# Minibinder design against a ubiquitin Mut7-C domain-containing protein

The target is a ubiquitin Mut7-C domain-containing protein from Pseudomonadota.

Target sequence: MKITFKLFAGLSEFLPAGAVRNAITLEVPESCSLNDLIDQHRIPRDQVHLVLINGTSRQESERDDPILNGGDAVAMWPPVAGG

Starting binder sequence: DQMKLIREVKRIQKKYADQPKKQGREMKKAYLKNKNNPKISKKLKQRMKAFVEGMEQWEEEEEEAANQ

The two are predicted to dock like this:
Amino acid sequence: MKITFKLFAGLSEFLPAGAVRNAITLEVPESCSLNDLIDQHRIPRDQVHLVLINGTSRQESERDDPILNGGDAVAMWPPVAGG
Amino acid sequence: DQMKLIREVKRIQKKYADQPKKQGREMKKAYLKNKNNPKISKKLKQRMKAFVEGMEQWEEEEEEAANQ
Repeated sequence: MKITFKLFAGLSEFLPAGAVRNAITLEVPESCSLNDLIDQHRIPRDQVHLVLINGTSRQESERDDPILNGGDAVAMWPPVAGG
Repeated sequence: DQMKLIREVKRIQKKYADQPKKQGREMKKAYLKNKNNPKISKKLKQRMKAFVEGMEQWEEEEEEAANQ
């Protein structure tokens, strides 16, 4: 399935070559989780704070769940106040 | 001053965890109130600024997609 993966603020340094405007289109398995995306891009999990799927925030407890669908836009931000 | 701002940032992010646009607006207000306060660390100010700018960019991208 194809998803749009966006990294903002200091997380944009983890985007691979080919990213445009803080975003890249990825082909992922239908079982791909938010934590799978984080790990695949070598982002330390504690550097991911706010996660949106199609503008809706998702809690850390959902990050191992199979909640991604084809056409989804995933956006991530780092912590502001440490931790 | 610094510890008060840290608590306010954490409160904003917790209270508006499911309201990303409002979270961004409240963080911007907190940043603007504190950007010229020398008692607040440069690092905290920069993290707040970067968060707000990222939220504004994300909102612009969402608006552009909706208008296509």

All structures and outcomes here are computed from models of the binding interface, not measured.

## 1. Q2M/M55K/E64A

As long as Q2M/M55K/E64A is included, the binder is predicted to underperform the template, meaning the best design so far, here the starting sequence. On binder helix 3, M55 lies against target W77. Lysine keeps that contact and reaches target L50, which binder F51 lets go. A charge among these nonpolar groups may be costly, although E64A also removes a faint contact with target R21. Binder position 2 makes no lasting contact either way.

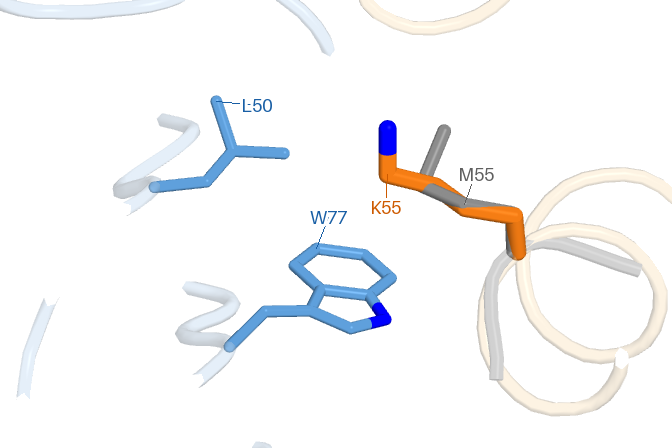
M55K beside target L50 and W77, with the old side chain in gray, the new one in orange and target residues in blue. Each close-up shows one of several predicted models, with close polar atoms joined by dashes; a bond that most other predictions lack is treated as absent in the text.

## 2. L44G/R47K/F51Y

Variant L44G/R47K/F51Y gives a predicted affinity loss. Binder F51 sits among target L50, W77 and V80, whereas tyrosine misses L50. Target V80 is also less well covered, since binder K47 only grazes it and G44 and Q13 fall out of contact. This looser packing could explain the loss, as could glycine destabilizing helix 3.

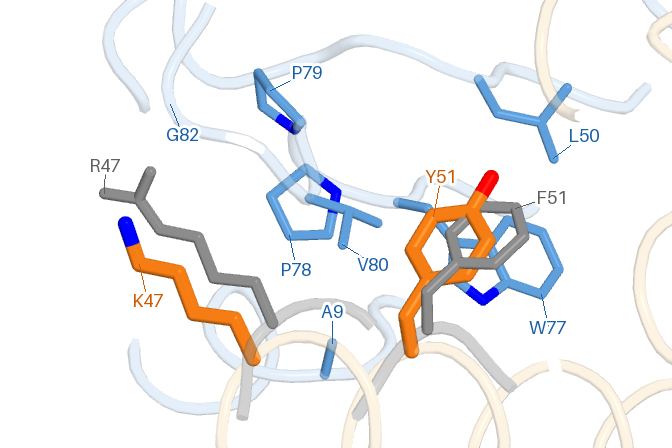
F51Y and R47K with nearby target residues, including L50, W77 and V80.

## 3. F51V

F51V vs. the template: equivalent in predicted binding, so F51 stays. Valine keeps target V80 and trades L50 and W77 for P78. Binder helix 1 loses some packing against target V80 and A81, while binder D18 gains a hydrogen bond to target S57. A smaller nonpolar side chain appears workable here.

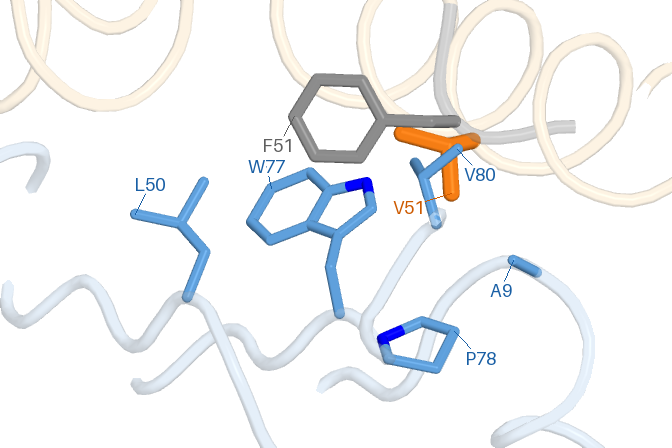
F51V among target A9, L50, W77, P78 and V80.

## 4. M55I

With M55I included, the binder is predicted to outbind the template, and the replacement is carried forward. Both side chains rest on target W77, so the contacts alone do not explain the gain. Isoleucine is less flexible than methionine and may give up less freedom on settling against the indole ring.

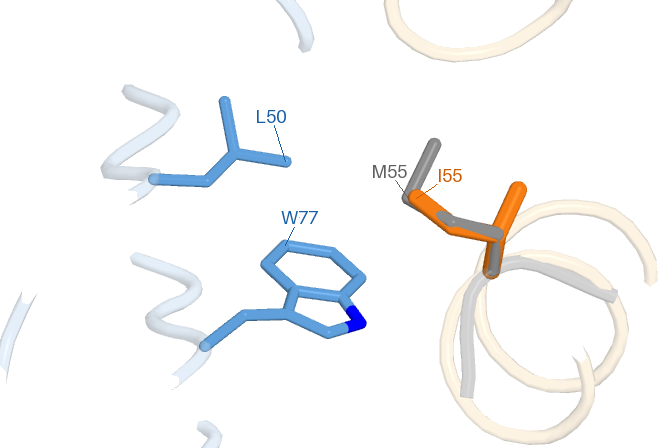
M55I beside target L50 and W77.

## 5. P20K

Variant P20K leads to a drop in predicted affinity. Binder P20, on helix 2, touches target L52, and lysine extends to L50 as well, while binder F51 loses L50. The backbone hydrogen bond to target S57 shifts from binder A17 to D18. Rigid, nonpolar proline may hold the adjoining loop better and suit the leucines more than a charged chain does.

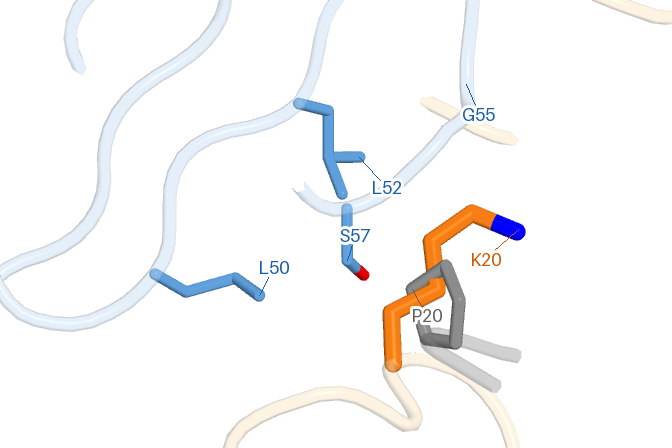
P20K near target L50, L52, G55 and S57.

## 6. M48L/Q57I/W58D

M48L/Q57I/W58D vs. the template: weaker predicted binding. Binder W58 spans target F8, L52, G55 and W77. Aspartate forms a salt bridge with target K6 but leaves L52 and G55 uncovered. Binder I57 cannot make glutamine's hydrogen bond to target N22, while L48 still meets target V80. The new charge pair apparently fails to repay what is lost.

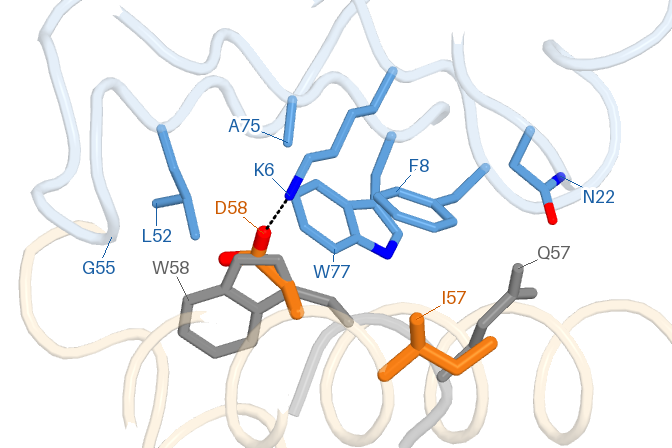
W58D and Q57I with target residues including K6, F8, N22, L52 and W77.

## 7. L5A/D18G/R47K

As long as it carries L5A/D18G/R47K, the binder is expected to outbind the template, and all three replacements are kept. Their own contacts hardly change: position 5 stays off the target, 18 skims target S57, and 47 lies on target V80. Binder Q13, however, swaps its packing on V80 for contact with target H49 and hydrogen bonds to the backbone of V80 and A81. That rearrangement may underlie the gain, though no single replacement can be credited.

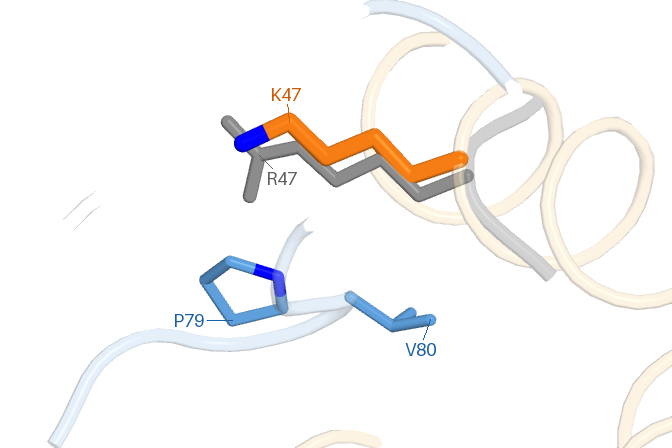
R47K beside target P79 and V80.

## 8. Q23N/K47M/I55L

Variant Q23N/K47M/I55L brings a large predicted affinity loss. Binder Q23, on helix 2, hydrogen-bonds to target H49, which the shorter asparagine does not reach. Binder Q13 also loses its bond to target A81. M47 and L55 keep their respective target partners, V80 and W77, so the broken polar links are the most visible explanation, but not an isolated one.

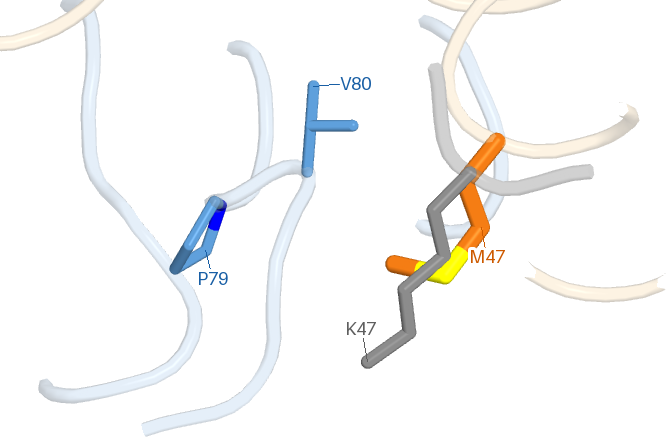
K47M beside target P79 and V80.

## 9. L44S/K47D/Q57G

L44S/K47D/Q57G vs. the template: far weaker in the prediction, with no reliable placement on the target. In the template, binder K47 covers target V80 and L44 brushes it, while Q57 leans on target F8 and hydrogen-bonds to N22 and the R21 backbone. All three new residues are shorter and less inclined to form a helix, so both these contacts and helix 3 itself may suffer.

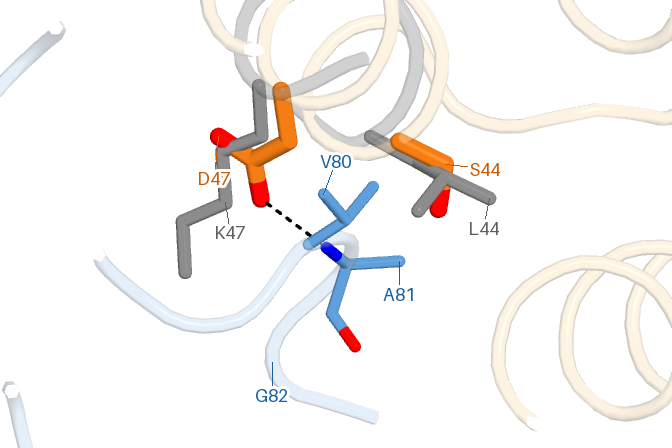
K47D and L44S near target V80, A81 and G82.

## 10. F51S

With F51S in place, the binder is predicted to fall far behind the template, and its bound position becomes uncertain. In this template, binder F51 bridges target W77 and V80. Since valine was tolerated earlier, the likely problem is that small, polar serine offers too little nonpolar surface, rather than that it lacks a ring.

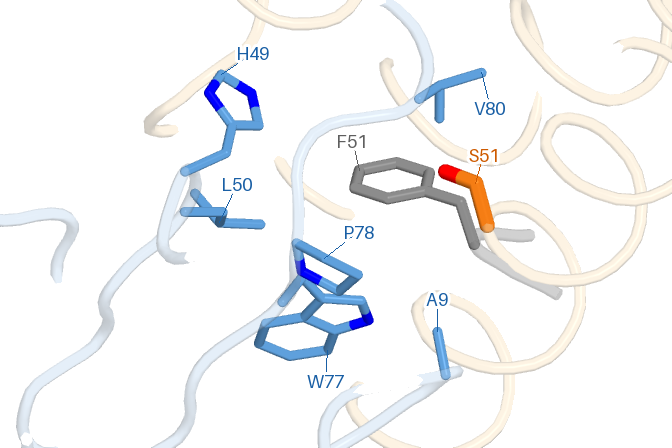
F51S overlaid on the template's pose, with target residues including L50, W77 and V80.

## 11. K10L/Q13M/M27V

Variant K10L/Q13M/M27V shows a steep loss of predicted affinity. On binder helix 1, K10 hydrogen-bonds to the backbone of target G82, and Q13 to that of V80 and A81. Neither nonpolar replacement keeps these bonds, and binder V27 falls short of target V80, which M27 touches. The target's C-terminal tail seems to need polar partners for its backbone as well as cover for its side chains.

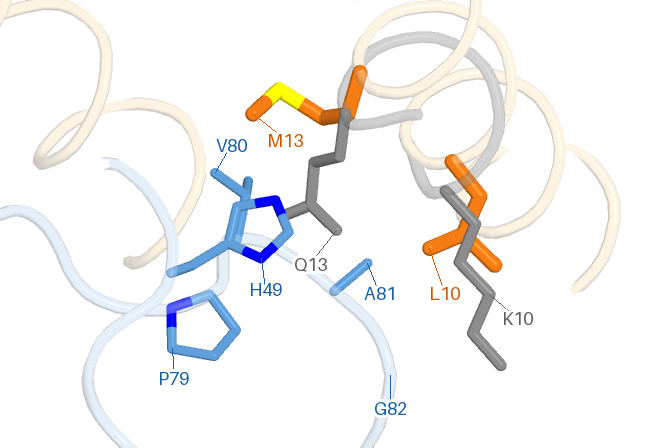
Q13M and K10L with target H49 and P79 through G82.

## 12. K10A/K47R/I55F

K10A/K47R/I55F vs. the template: much weaker modelled binding. Alanine at binder position 10 drops the hydrogen bond to target G82 and most of the contact with A81. Bonds from binder Q13 to target A81 and from binder Q23 to target H49 also vanish. R47 and F55 still meet target V80 and W77, respectively. Either the missing lysine or the added bulk at 55 could be unsettling the interface.

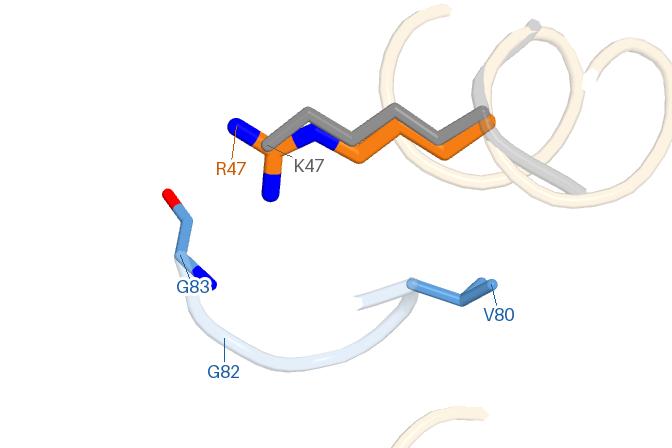
K47R near target V80, G82 and G83.

## 13. Q2M/K29R/A65L

As long as Q2M/K29R/A65L is present, the binder is predicted to outbind the template, which it now replaces. The three positions lie on binder helices 1, 2 and 3, and none holds a lasting target contact before or after. The contacts do not account for this gain.

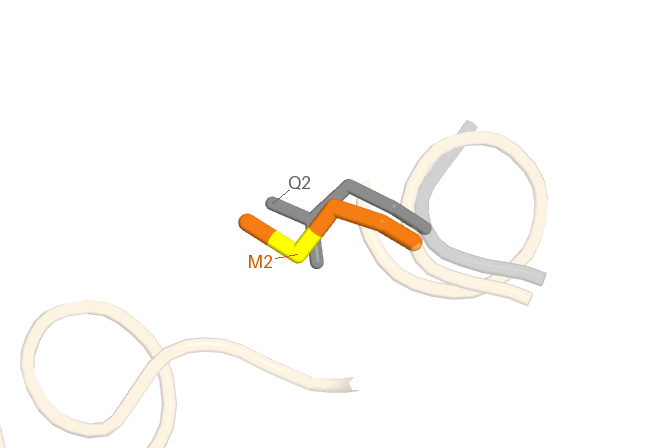
Q2M, with no target residue close enough to be drawn.

## 14. K47R

Variant K47R yields predicted affinity parity and is not adopted. Lysine and arginine both lie against target V80, probably through their long aliphatic stems. This suggests that the loss in variant 12 comes from K10A, I55F or both.

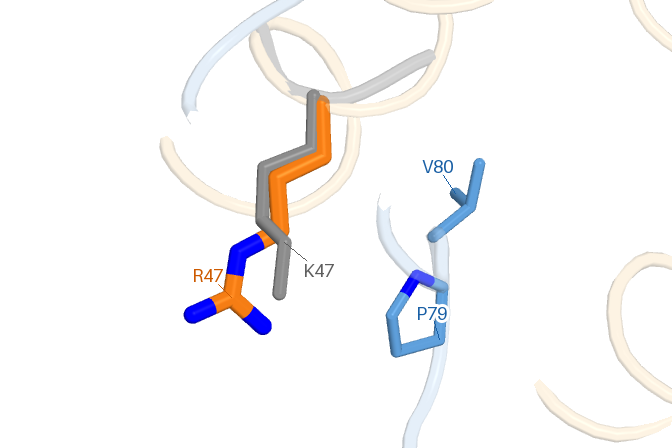
K47R next to target P79 and V80.

## 15. P20F/K47V/I55Y

P20F/K47V/I55Y vs. the template: far weaker computed binding, and no trustworthy model of the complex. In the template, binder P20 fits against target L50 and L52, I55 against target W77, and K47 against target V80. The aromatic rings may be too large for the first two sites, and valine may be too short for the third.

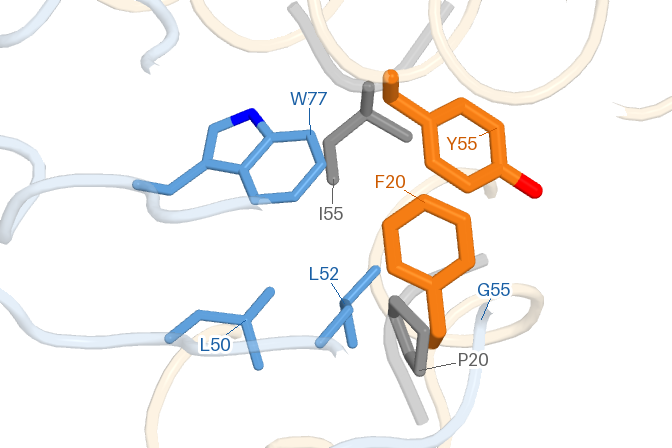
P20F and I55Y with target L50, L52, G55 and W77.

## 16. D1E

With D1E included, the binder is expected to track the template closely, so D1 stays. The replacement preserves the charge at the binder's N-terminus, where neither residue engages the target consistently.

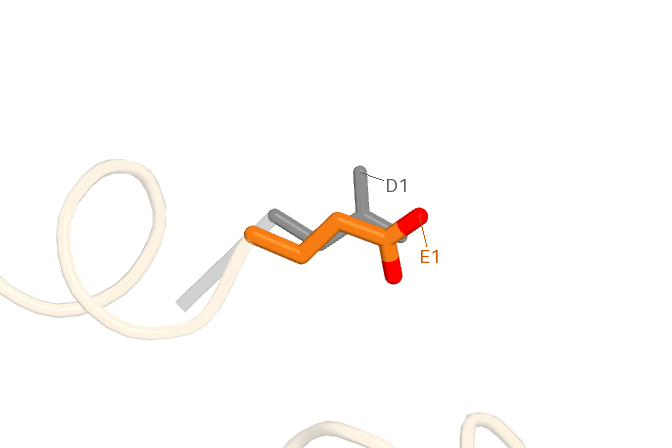
D1E, with no target residue near enough to appear.

## 17. K21R/N37K/K47R

Variant K21R/N37K/K47R gives a predicted affinity gain and becomes the template. Binder positions 21, on helix 2, and 37, in a loop, have no stable target contact, and position 47 remains on target V80. Because K47R alone is neutral, the gain presumably involves one or both of the other replacements, in a way the contacts do not reveal.

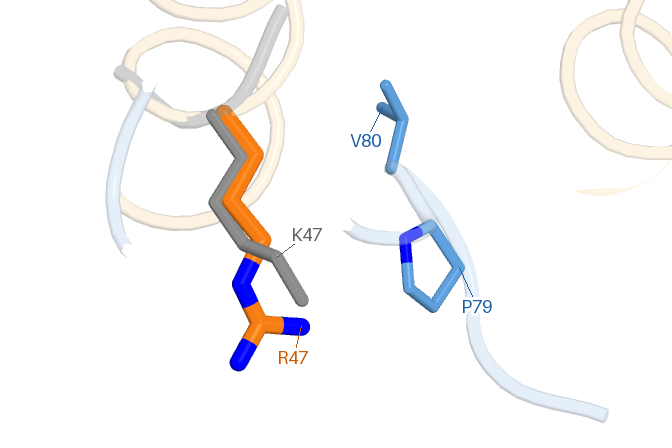
K47R alongside target P79 and V80.

## 18. Q13L/Q23T/W58F

Q13L/Q23T/W58F vs. the template: far weaker predicted binding, without a dependable bound arrangement. Leucine cannot reproduce the hydrogen bonds from binder Q13 to the target's tail. Threonine has less reach toward target H49 than Q23, and phenylalanine offers target F8, L52 and W77 less surface than W58. Any of these could contribute.

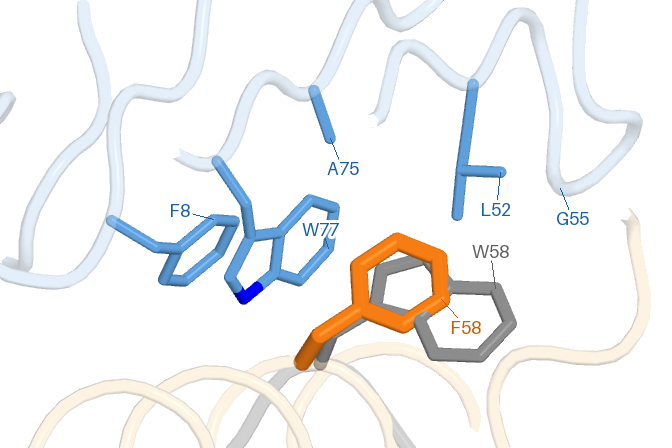
W58F among target F8, L52, G55, A75 and W77.

## 19. Q13M

As long as Q13M is included, the binder is predicted to underperform the template. Methionine only grazes target H49 and makes no hydrogen bonds to the V80 and A81 backbone. Binder K10, A17 and Q23 also lose their bonds to target G82, S57 and H49, respectively, so Q13 appears to organize a wider polar network. The loss is milder than in variant 11, hinting that K10L or M27V adds harm there.

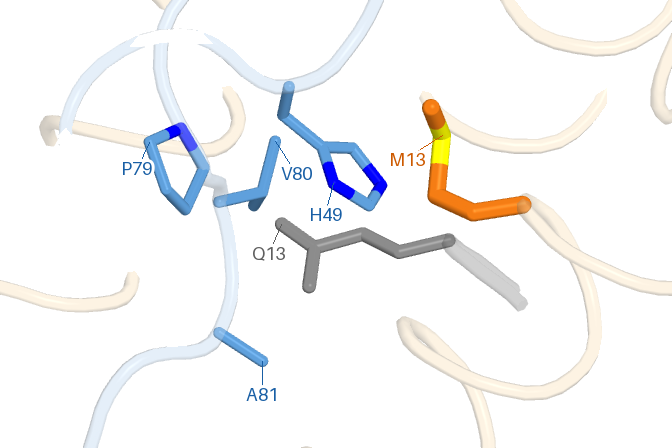
Q13M beside target H49, P79, V80 and A81.

## The final design

The best design is variant 17, whose sequence is: DMMKAIREVKRIQKKYAGQPRKQGREMKRAYLKNKNKPKISKKLKQRMKAFVEGIEQWEEEEEELANQ

It differs from the start by Q2M/L5A/D18G/K21R/K29R/N37K/M55I/A65L, with position 47 back at arginine. It is predicted to bind far better than the starting design, and its interface is modelled with confidence.

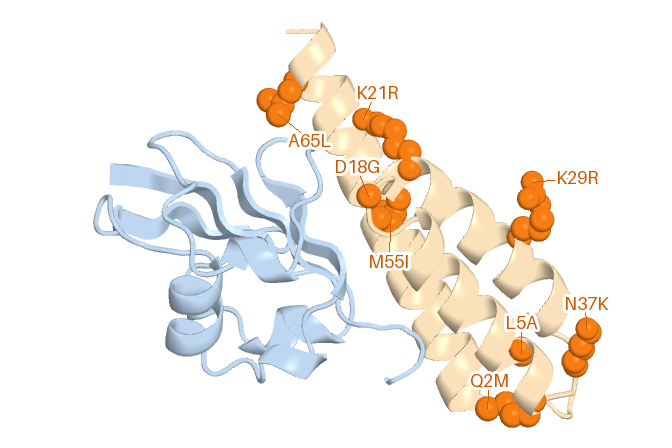
The final complex, with the target in pale blue, the binder in pale orange and side chains that differ from the start as orange spheres.

## What this target wants from a binder

The predictions favor nonpolar cover for target F8, L50, L52 and W77, supplied by binder P20, F51, I55 and W58. Position 51 accepts phenylalanine or valine, and position 55 prefers isoleucine to methionine. At the edge of this patch, binder Q57 hydrogen-bonds to target R21 and N22, and binder E61 pairs with target K6 and R21.

Along the target's tail, they favor packing combined with hydrogen bonds. Binder V9, M27, M48 and a lysine or arginine at 47 surround target V80. Binder K10 and Q13 bond to the tail's backbone, and Q23 to target H49. Of these polar residues, Q13 has the most direct support.

The clearest things to avoid are serine at binder position 51, lysine at 20 and a nonpolar residue at 13. Aromatic rings at 20 or 55, shorter residues at 10 or 23, and removal of Q57 or W58 also fare poorly, though only tested in combination. Replacements away from the interface can improve predicted binding, but the contacts offer no rule for choosing them.